Q: A lone tyrosine lies among the arginines of a mostly helical site on the target, the ribonuclease VapC from Actinomycetota. The binder is an antibody Fv, numbered sequentially along each chain.

Target: MLVADTSAWVEYLRRTESPAHHALRAAVARDEVVLPEPVKAELLVGARSSAEFRDLQRMLDGLPVALVHPRDDFDAAVDVYRRCRAVGITPRGLVDCLLAAMVLRSDHSLLHSDRDLTSIASVMGIPVAAGSLAG

Starting design: VH: EVQLVESGGGLVQPGGSLRLSCAASGFTFSDYRIHWVRQAPGKGLEWVARIYPEEGYTRYADSVKGRFTISADTSKNTAYLQMNSLRAEDTAVYYCARSEFTEFVPANFFDYWGQGTLVTVSS VL: DIQMTQSPSSLSASVGDRVTITCRASQDLSGSSGNQLAWYQQKPGKAPKLLIYWASSLQSGVPSRFSGSGSGTDFTLTISSLQPEDFATYYCQQKRSPPWTFGQGTKVEIK

Predicted starting complex, target first:
């Protein structure tokens, strides 16, 4: 299954014709996408109107959701952050580390258009899907 | 009016093959996914396979992977289920059903069903 | 796979009765705008018919005596005043993740 981060979803929603947009569109059409709770929250927070919020809710509710494992995923996110720092990479936020931790404990691959996730994925050995932003 | 009409059911021996057809009319075929759902005699409903005819994307239940192939001919608005290596447990009424696939989210509920076609696998 | 368990397996009721059927999912079906669950009616010898989608939204053409409720893992189909044409088997189905599994069914018999 494919896990797309917020940056890949933004490419999809804006129909940018980027590699991430095309990869995510194909995965959605194949029922191969899993939506992590942190990504769902970030997307919904980004809605600018009540109408946009409802449309986004409807869209995202049609996808399987990957749940955060309390404690375990947050502990793993801390480890992701510390391992990045050990090699001179500073993740800009905890959400990317949490997403990385969730993908690492799964058989999923990560689709993104985010320079920070390129770096985190390299450090942690996360499977990255074709169409993601290259370093 | 929306219609889904199944055909191709019948009696077949274990290890045999059948091809089911689902002829669709009354709606824009490219806006929908087509599913096969089966019901063994006296039993409940089991999803079998689906196709998105516009792109040709397929998905199968584990119980039929490697034995069944779903396909579609968009010029005829028809979906097919090729069933190979049939087993007694494949005996069922096979329903064709549609689900809307929109730009926002694929709807996975089955809003129209055909009347079904009976497949009997016995010696 | 998400397992769907219905209760009861069968019931008998009189015309005019309020009938309640429950469905339990092995995983949370919650979504922001609704729960990932549908209800179907199947009359003997006929194809299933969609009644309820997103746990509580009534399909077009379905009588208002049918309603769906619930959230998370526990869902209910209610028939407020049972009619003779409601003799059927009822199935819930999850739409959270493939494979899209069904409950085992609840047979409603009218006395």

What kind of evidence do we have?

A: Every structure and binding change here comes from computation, not observation. The starting design has no reliably predicted position on the target.

Q: Do heavy Y57H in CDR-H2 and heavy F104L in CDR-H3 together favour or disfavour binding?

A: Neither, in the prediction. The complex is uncertain before and after, so there are no contacts to interpret. The start remains the parent, the design that each step modifies.

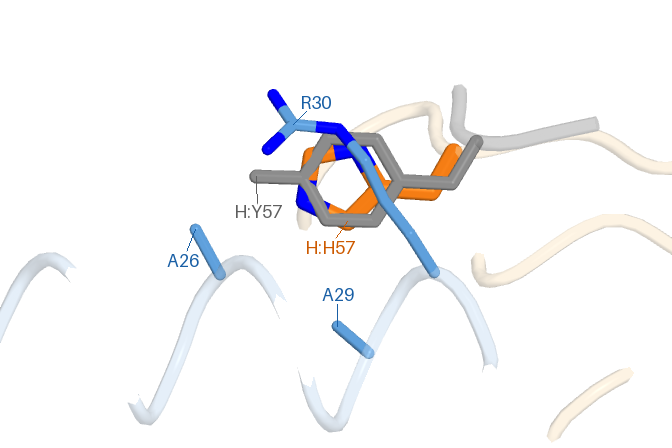
Heavy Y57H near target Ala26, Ala29 and Arg30, with the old side chain gray, the new one orange and target residues blue. Only one of the repeated predictions is pictured each time, with dashes for its possible hydrogen bonds; the description keeps to bonds found in a majority of the models.

Q: True or false: light Q36Y, in CDR-L1, makes a weaker binder.

A: True, it is predicted to be weaker. An aromatic ring replaces an amide, but with neither design placed reliably, the cause is unclear. It is dropped.

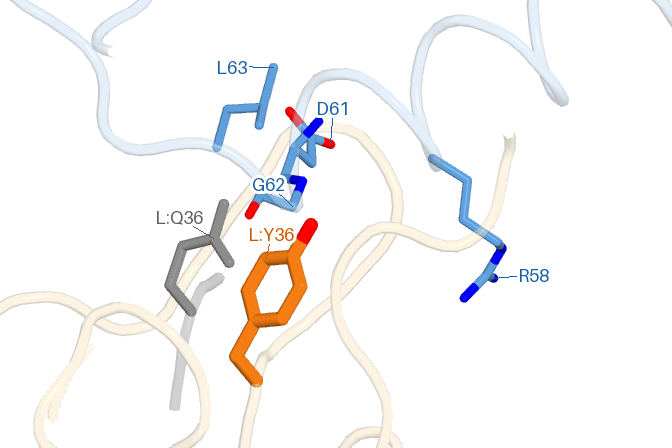
Light Q36Y near target Arg58, Asp61, Gly62 and Leu63.

Q: Is binding stronger or weaker with heavy F101H, in CDR-H3?

A: Weaker, as computed. Histidine is smaller and more polar than phenylalanine, though no dependable contacts show whether that is the reason. Heavy Phe101 stays.

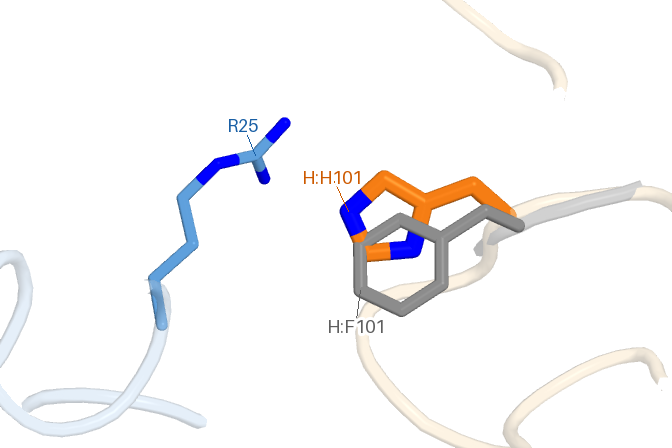
Heavy F101H near target Arg25, with the old binder overlaid on the new pose.

Q: Does heavy R33F, in CDR-H1, favour or disfavour binding?

A: It favours predicted binding. A well-defined complex now emerges, with heavy Phe33 resting against target Ala29. A hydrophobic ring probably suits that methyl group better than a charged arginine does. This becomes the parent.

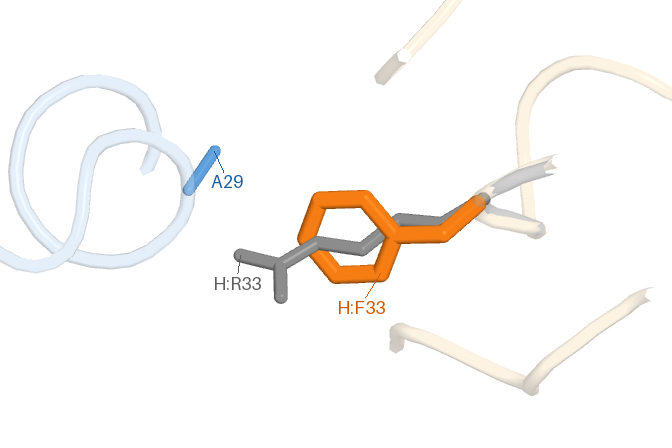
Heavy R33F beside target Ala29, with the old binder overlaid on the new pose.

Q: True or false: heavy F101I weakens binding.

A: True, and the predicted loss is large. In the parent, heavy Phe101 lies across target Arg25, Val28 and Ala29; with isoleucine, the binder has no settled position. Since histidine also fares poorly, the spot seems to need a ring that is both broad and nonpolar. The parent stands.

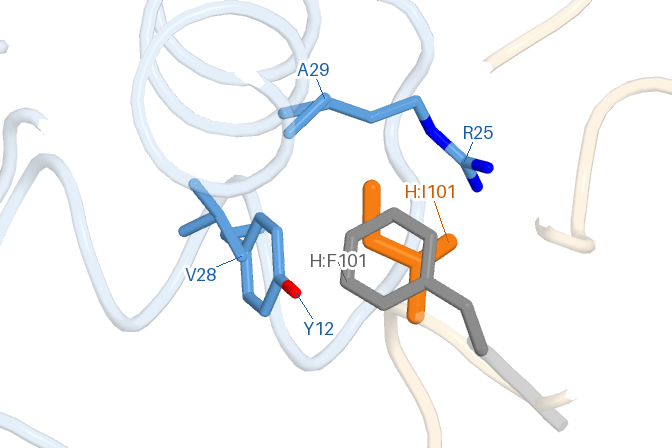
Heavy F101I with target Tyr12, Arg25, Val28 and Ala29.

Q: Stronger or weaker with heavy R59K, in CDR-H2?

A: Neither; the two are predicted to be about equal. Heavy Arg59 forms a salt bridge with target Asp31, while lysine touches that residue without the bridge. This ion pair appears dispensable in the present parent, which is kept.

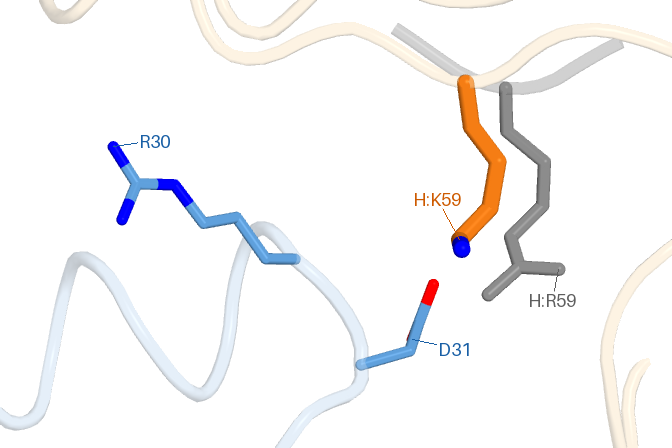
Heavy R59K with target Arg30 and Asp31.

Q: Does pairing heavy Y57F with heavy F109Y, in CDR-H3, favour or disfavour binding?

A: The pair is predicted to favour it. Heavy Tyr57 touches target Ala29 and Arg30, and without the hydroxyl, Phe57 reaches Ala26 too. Heavy 109 makes no lasting target contact with either side chain, while light Ser57 gains a hydrogen bond to target Arg58. A better fit over the alanines is plausible, but neither mutation is tested alone, so the credit cannot be divided. Both enter the parent.

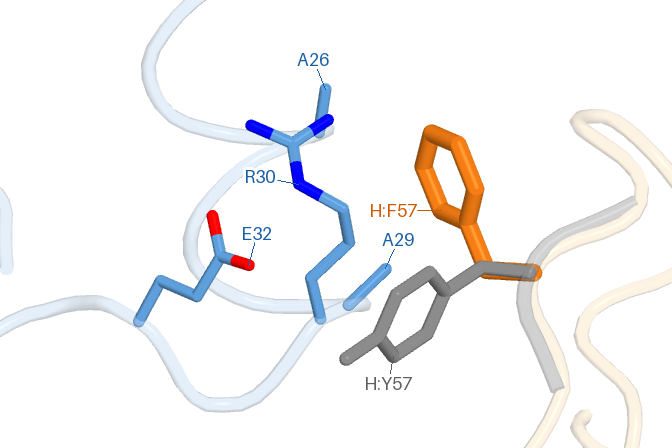
Heavy Y57F with target Ala26, Ala29, Arg30 and Glu32.

Q: True or false: heavy F33E makes the binder weaker.

A: True, far weaker in the prediction. The ring covering target Ala29 is gone, and the complex becomes uncertain. Arginine and glutamate both fall short here, which suggests that charge of either sign suits this nonpolar spot poorly. Heavy Phe33 stays.

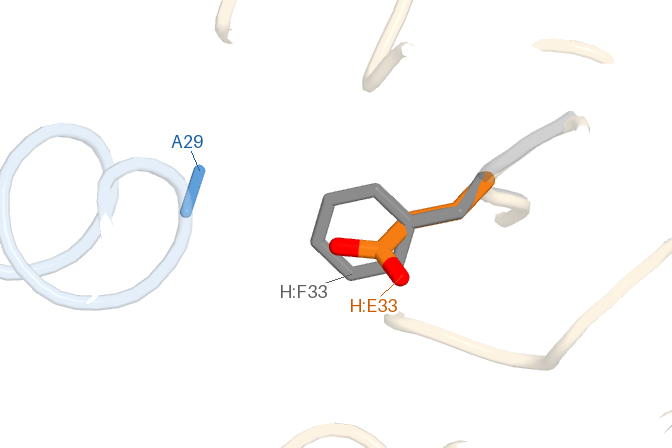
Heavy F33E beside target Ala29, with the variant overlaid on the earlier design's pose.

Q: Which word fits heavy F57L, stronger or weaker?

A: Weaker, by a wide computed margin. Heavy Phe57 spans target Ala26, Ala29 and Arg30, whereas the leucine variant cannot be placed reliably. Leucine is hydrophobic too, but probably lacks the flat face to cover this stretch of helix. It is discarded.

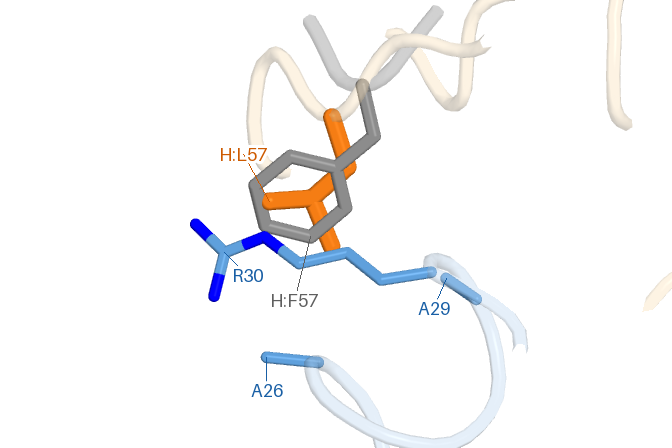
Heavy F57L with target Ala26, Ala29 and Arg30.

Q: Does heavy F57W favour or disfavour binding?

A: It disfavours predicted binding. Tryptophan keeps the phenylalanine's contacts and adds target Arg25, and light Trp54 now meets target Asp61. However, the backbones of heavy Ser30 and Phe101 lose their hydrogen bonds to Arg25. The larger ring may nudge the binder out of its fit, so extra contact need not help. The parent is unchanged.

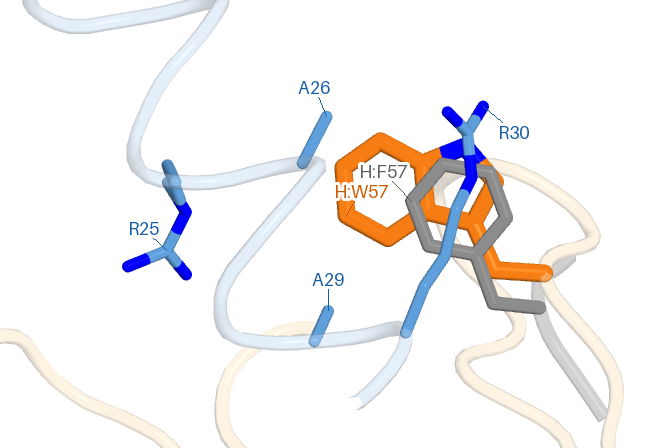
Heavy F57W with target Arg25, Ala26, Ala29 and Arg30.

Q: True or false: heavy Y52P in CDR-H2 with light S57A in CDR-L2 weakens binding.

A: True, predicted binding falls sharply. In the parent, heavy Tyr52 hydrogen-bonds to target Arg25 and leans on Ala29, while light Ser57 hydrogen-bonds to target Arg58. The variant lacks both hydroxyls and has no clear binding position. Proline might also distort the loop, but either mutation could be responsible. Neither is kept.

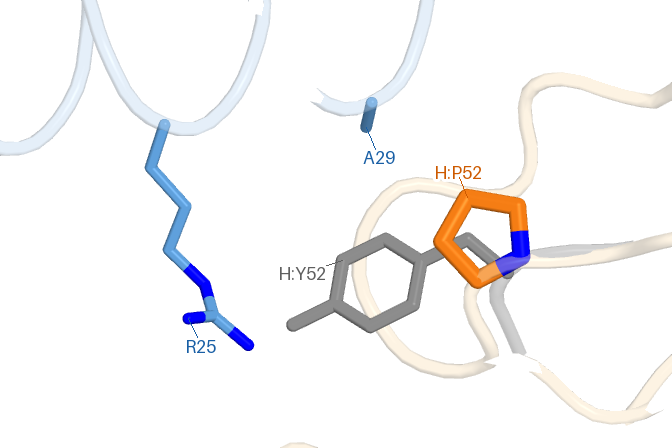
Heavy Y52P with target Arg25 and Ala29.

Q: Stronger or weaker with light G34Y, in CDR-L1?

A: Much stronger, as predicted. Glycine only grazes target Asp61. Tyrosine lies along Gln57, Arg58 and Asp61, hydrogen-bonds to Arg58 and bonds to Asp61 through its own backbone, apparently filling unused space on that helix.

The interface also shifts. Heavy Arg59 gains a hydrogen bond to the backbone of target Arg30, heavy Phe104 meets target Arg15, and light Ser33 bonds to target Gln57. The backbone bonds from heavy Ser30 and Phe101 to target Arg25 disappear, so those are evidently not essential, and light Ser32 loses a bond to target Asp61. This is the new parent.

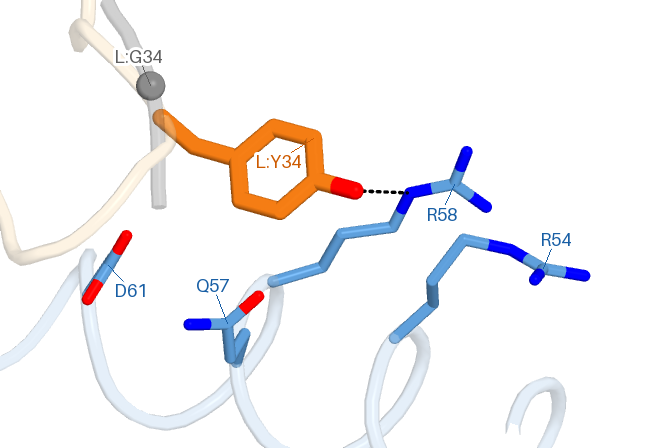
Light G34Y with target Arg54, Gln57, Arg58 and Asp61.

Q: Does light Y34H favour or disfavour binding?

A: It strongly disfavours it in the prediction. Histidine holds on to target Asp61 but gives up Gln57 and Arg58. Light Ser32 also loses its hydrogen bond to target Lys40, and light Arg96 its bonds to the backbone of target Asp61 and Leu63. Tyrosine's length and hydroxyl seem to provide what glycine and histidine cannot, so it stays.

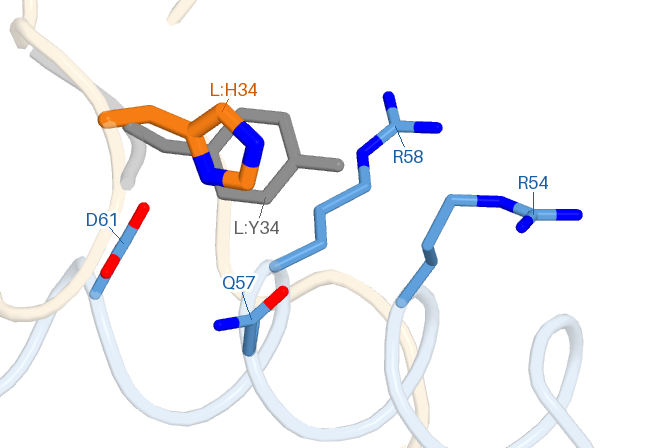
Light Y34H with target Arg54, Gln57, Arg58 and Asp61.

Q: True or false: heavy R50Q, in CDR-H2, gives a weaker binder.

A: True, with a large computed drop. Heavy Arg50 hydrogen-bonds to the backbone of target Ala29 and forms a salt bridge with Asp31. Glutamine, shorter and neutral, makes no lasting contact. Light Ser32 regains its bond to target Asp61, but heavy Phe57 leaves target Ala26, and the bonds from heavy Arg59 to target Arg30 and light Tyr34 to target Arg58 break. The mutation is dropped.

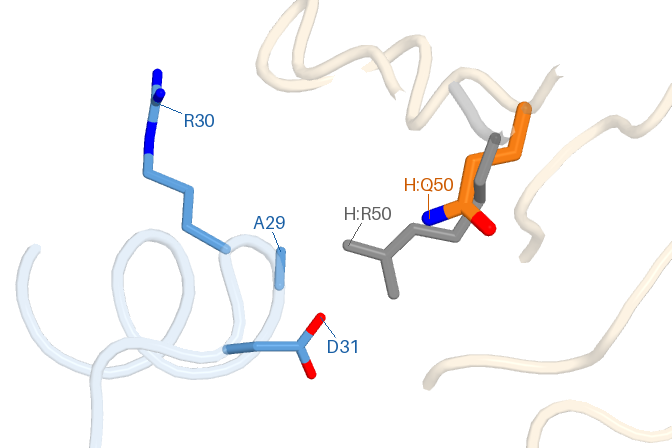
Heavy R50Q with target Ala29, Arg30 and Asp31.

Q: And with heavy R50L, stronger or weaker?

A: Far weaker, by prediction. Leucine also fails to engage the target. Heavy Glu55 picks up target Ala26 and a salt bridge to Arg30, and light Ser32 bonds to target Asp61. Yet heavy Phe57, heavy Phe104 and light Tyr34 lose touch with target Ala26, Arg15 and Gln57, respectively. Polar and nonpolar replacements both lose, suggesting that arginine's reach and charge hold the interface in register. Heavy Arg50 stays.

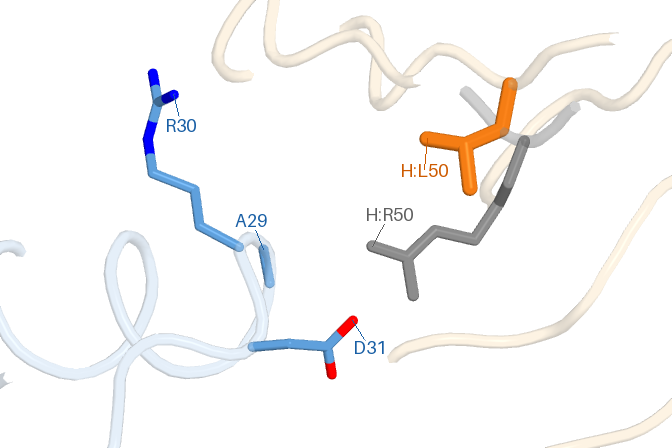
Heavy R50L with target Ala29, Arg30 and Asp31.

Q: Which design is best overall?

A: The one carrying heavy R33F, Y57F and F109Y with light G34Y. It is predicted to bind far better than the start, through a well-defined interface.

Final design: VH: EVQLVESGGGLVQPGGSLRLSCAASGFTFSDYFIHWVRQAPGKGLEWVARIYPEEGFTRYADSVKGRFTISADTSKNTAYLQMNSLRAEDTAVYYCARSEFTEFVPANYFDYWGQGTLVTVSS VL: DIQMTQSPSSLSASVGDRVTITCRASQDLSGSSYNQLAWYQQKPGKAPKLLIYWASSLQSGVPSRFSGSGSGTDFTLTISSLQPEDFATYYCQQKRSPPWTFGQGTKVEIK

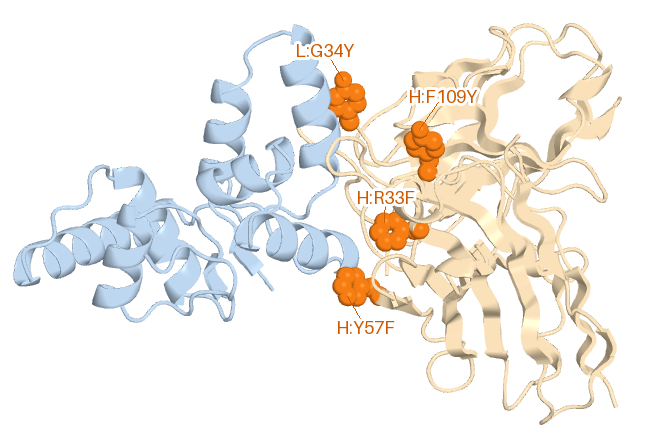
The whole final complex, with the target pale blue, the binder pale orange and side chains that differ from the start as orange spheres.

Q: What does this target want from a binder?

A: The predictions favour aromatic rings around target Ala29: phenylalanine at heavy 33, 57 and 101, alongside heavy Tyr52. They favour arginine at heavy 50, reaching target Asp31 and the Ala29 backbone, while heavy 59 tolerates lysine, at least in an earlier parent. On the helix bearing target Gln57, Arg58 and Asp61, they favour tyrosine at light 34.

Other modelled contacts are not tested individually. Heavy Glu103 pairs with target Arg15 and Arg25 and touches Tyr12, heavy Phe104 covers target Leu13 and Arg15, and heavy Pro106 and light Trp54 meet target Arg58. Light Ser32, Ser33 and Arg96 supply hydrogen bonds around target Asp61.

The predictions argue against charge at heavy 33, leucine or tryptophan at heavy 57, isoleucine or histidine at heavy 101, shorter neutral side chains at heavy 50, and glycine or histidine at light 34.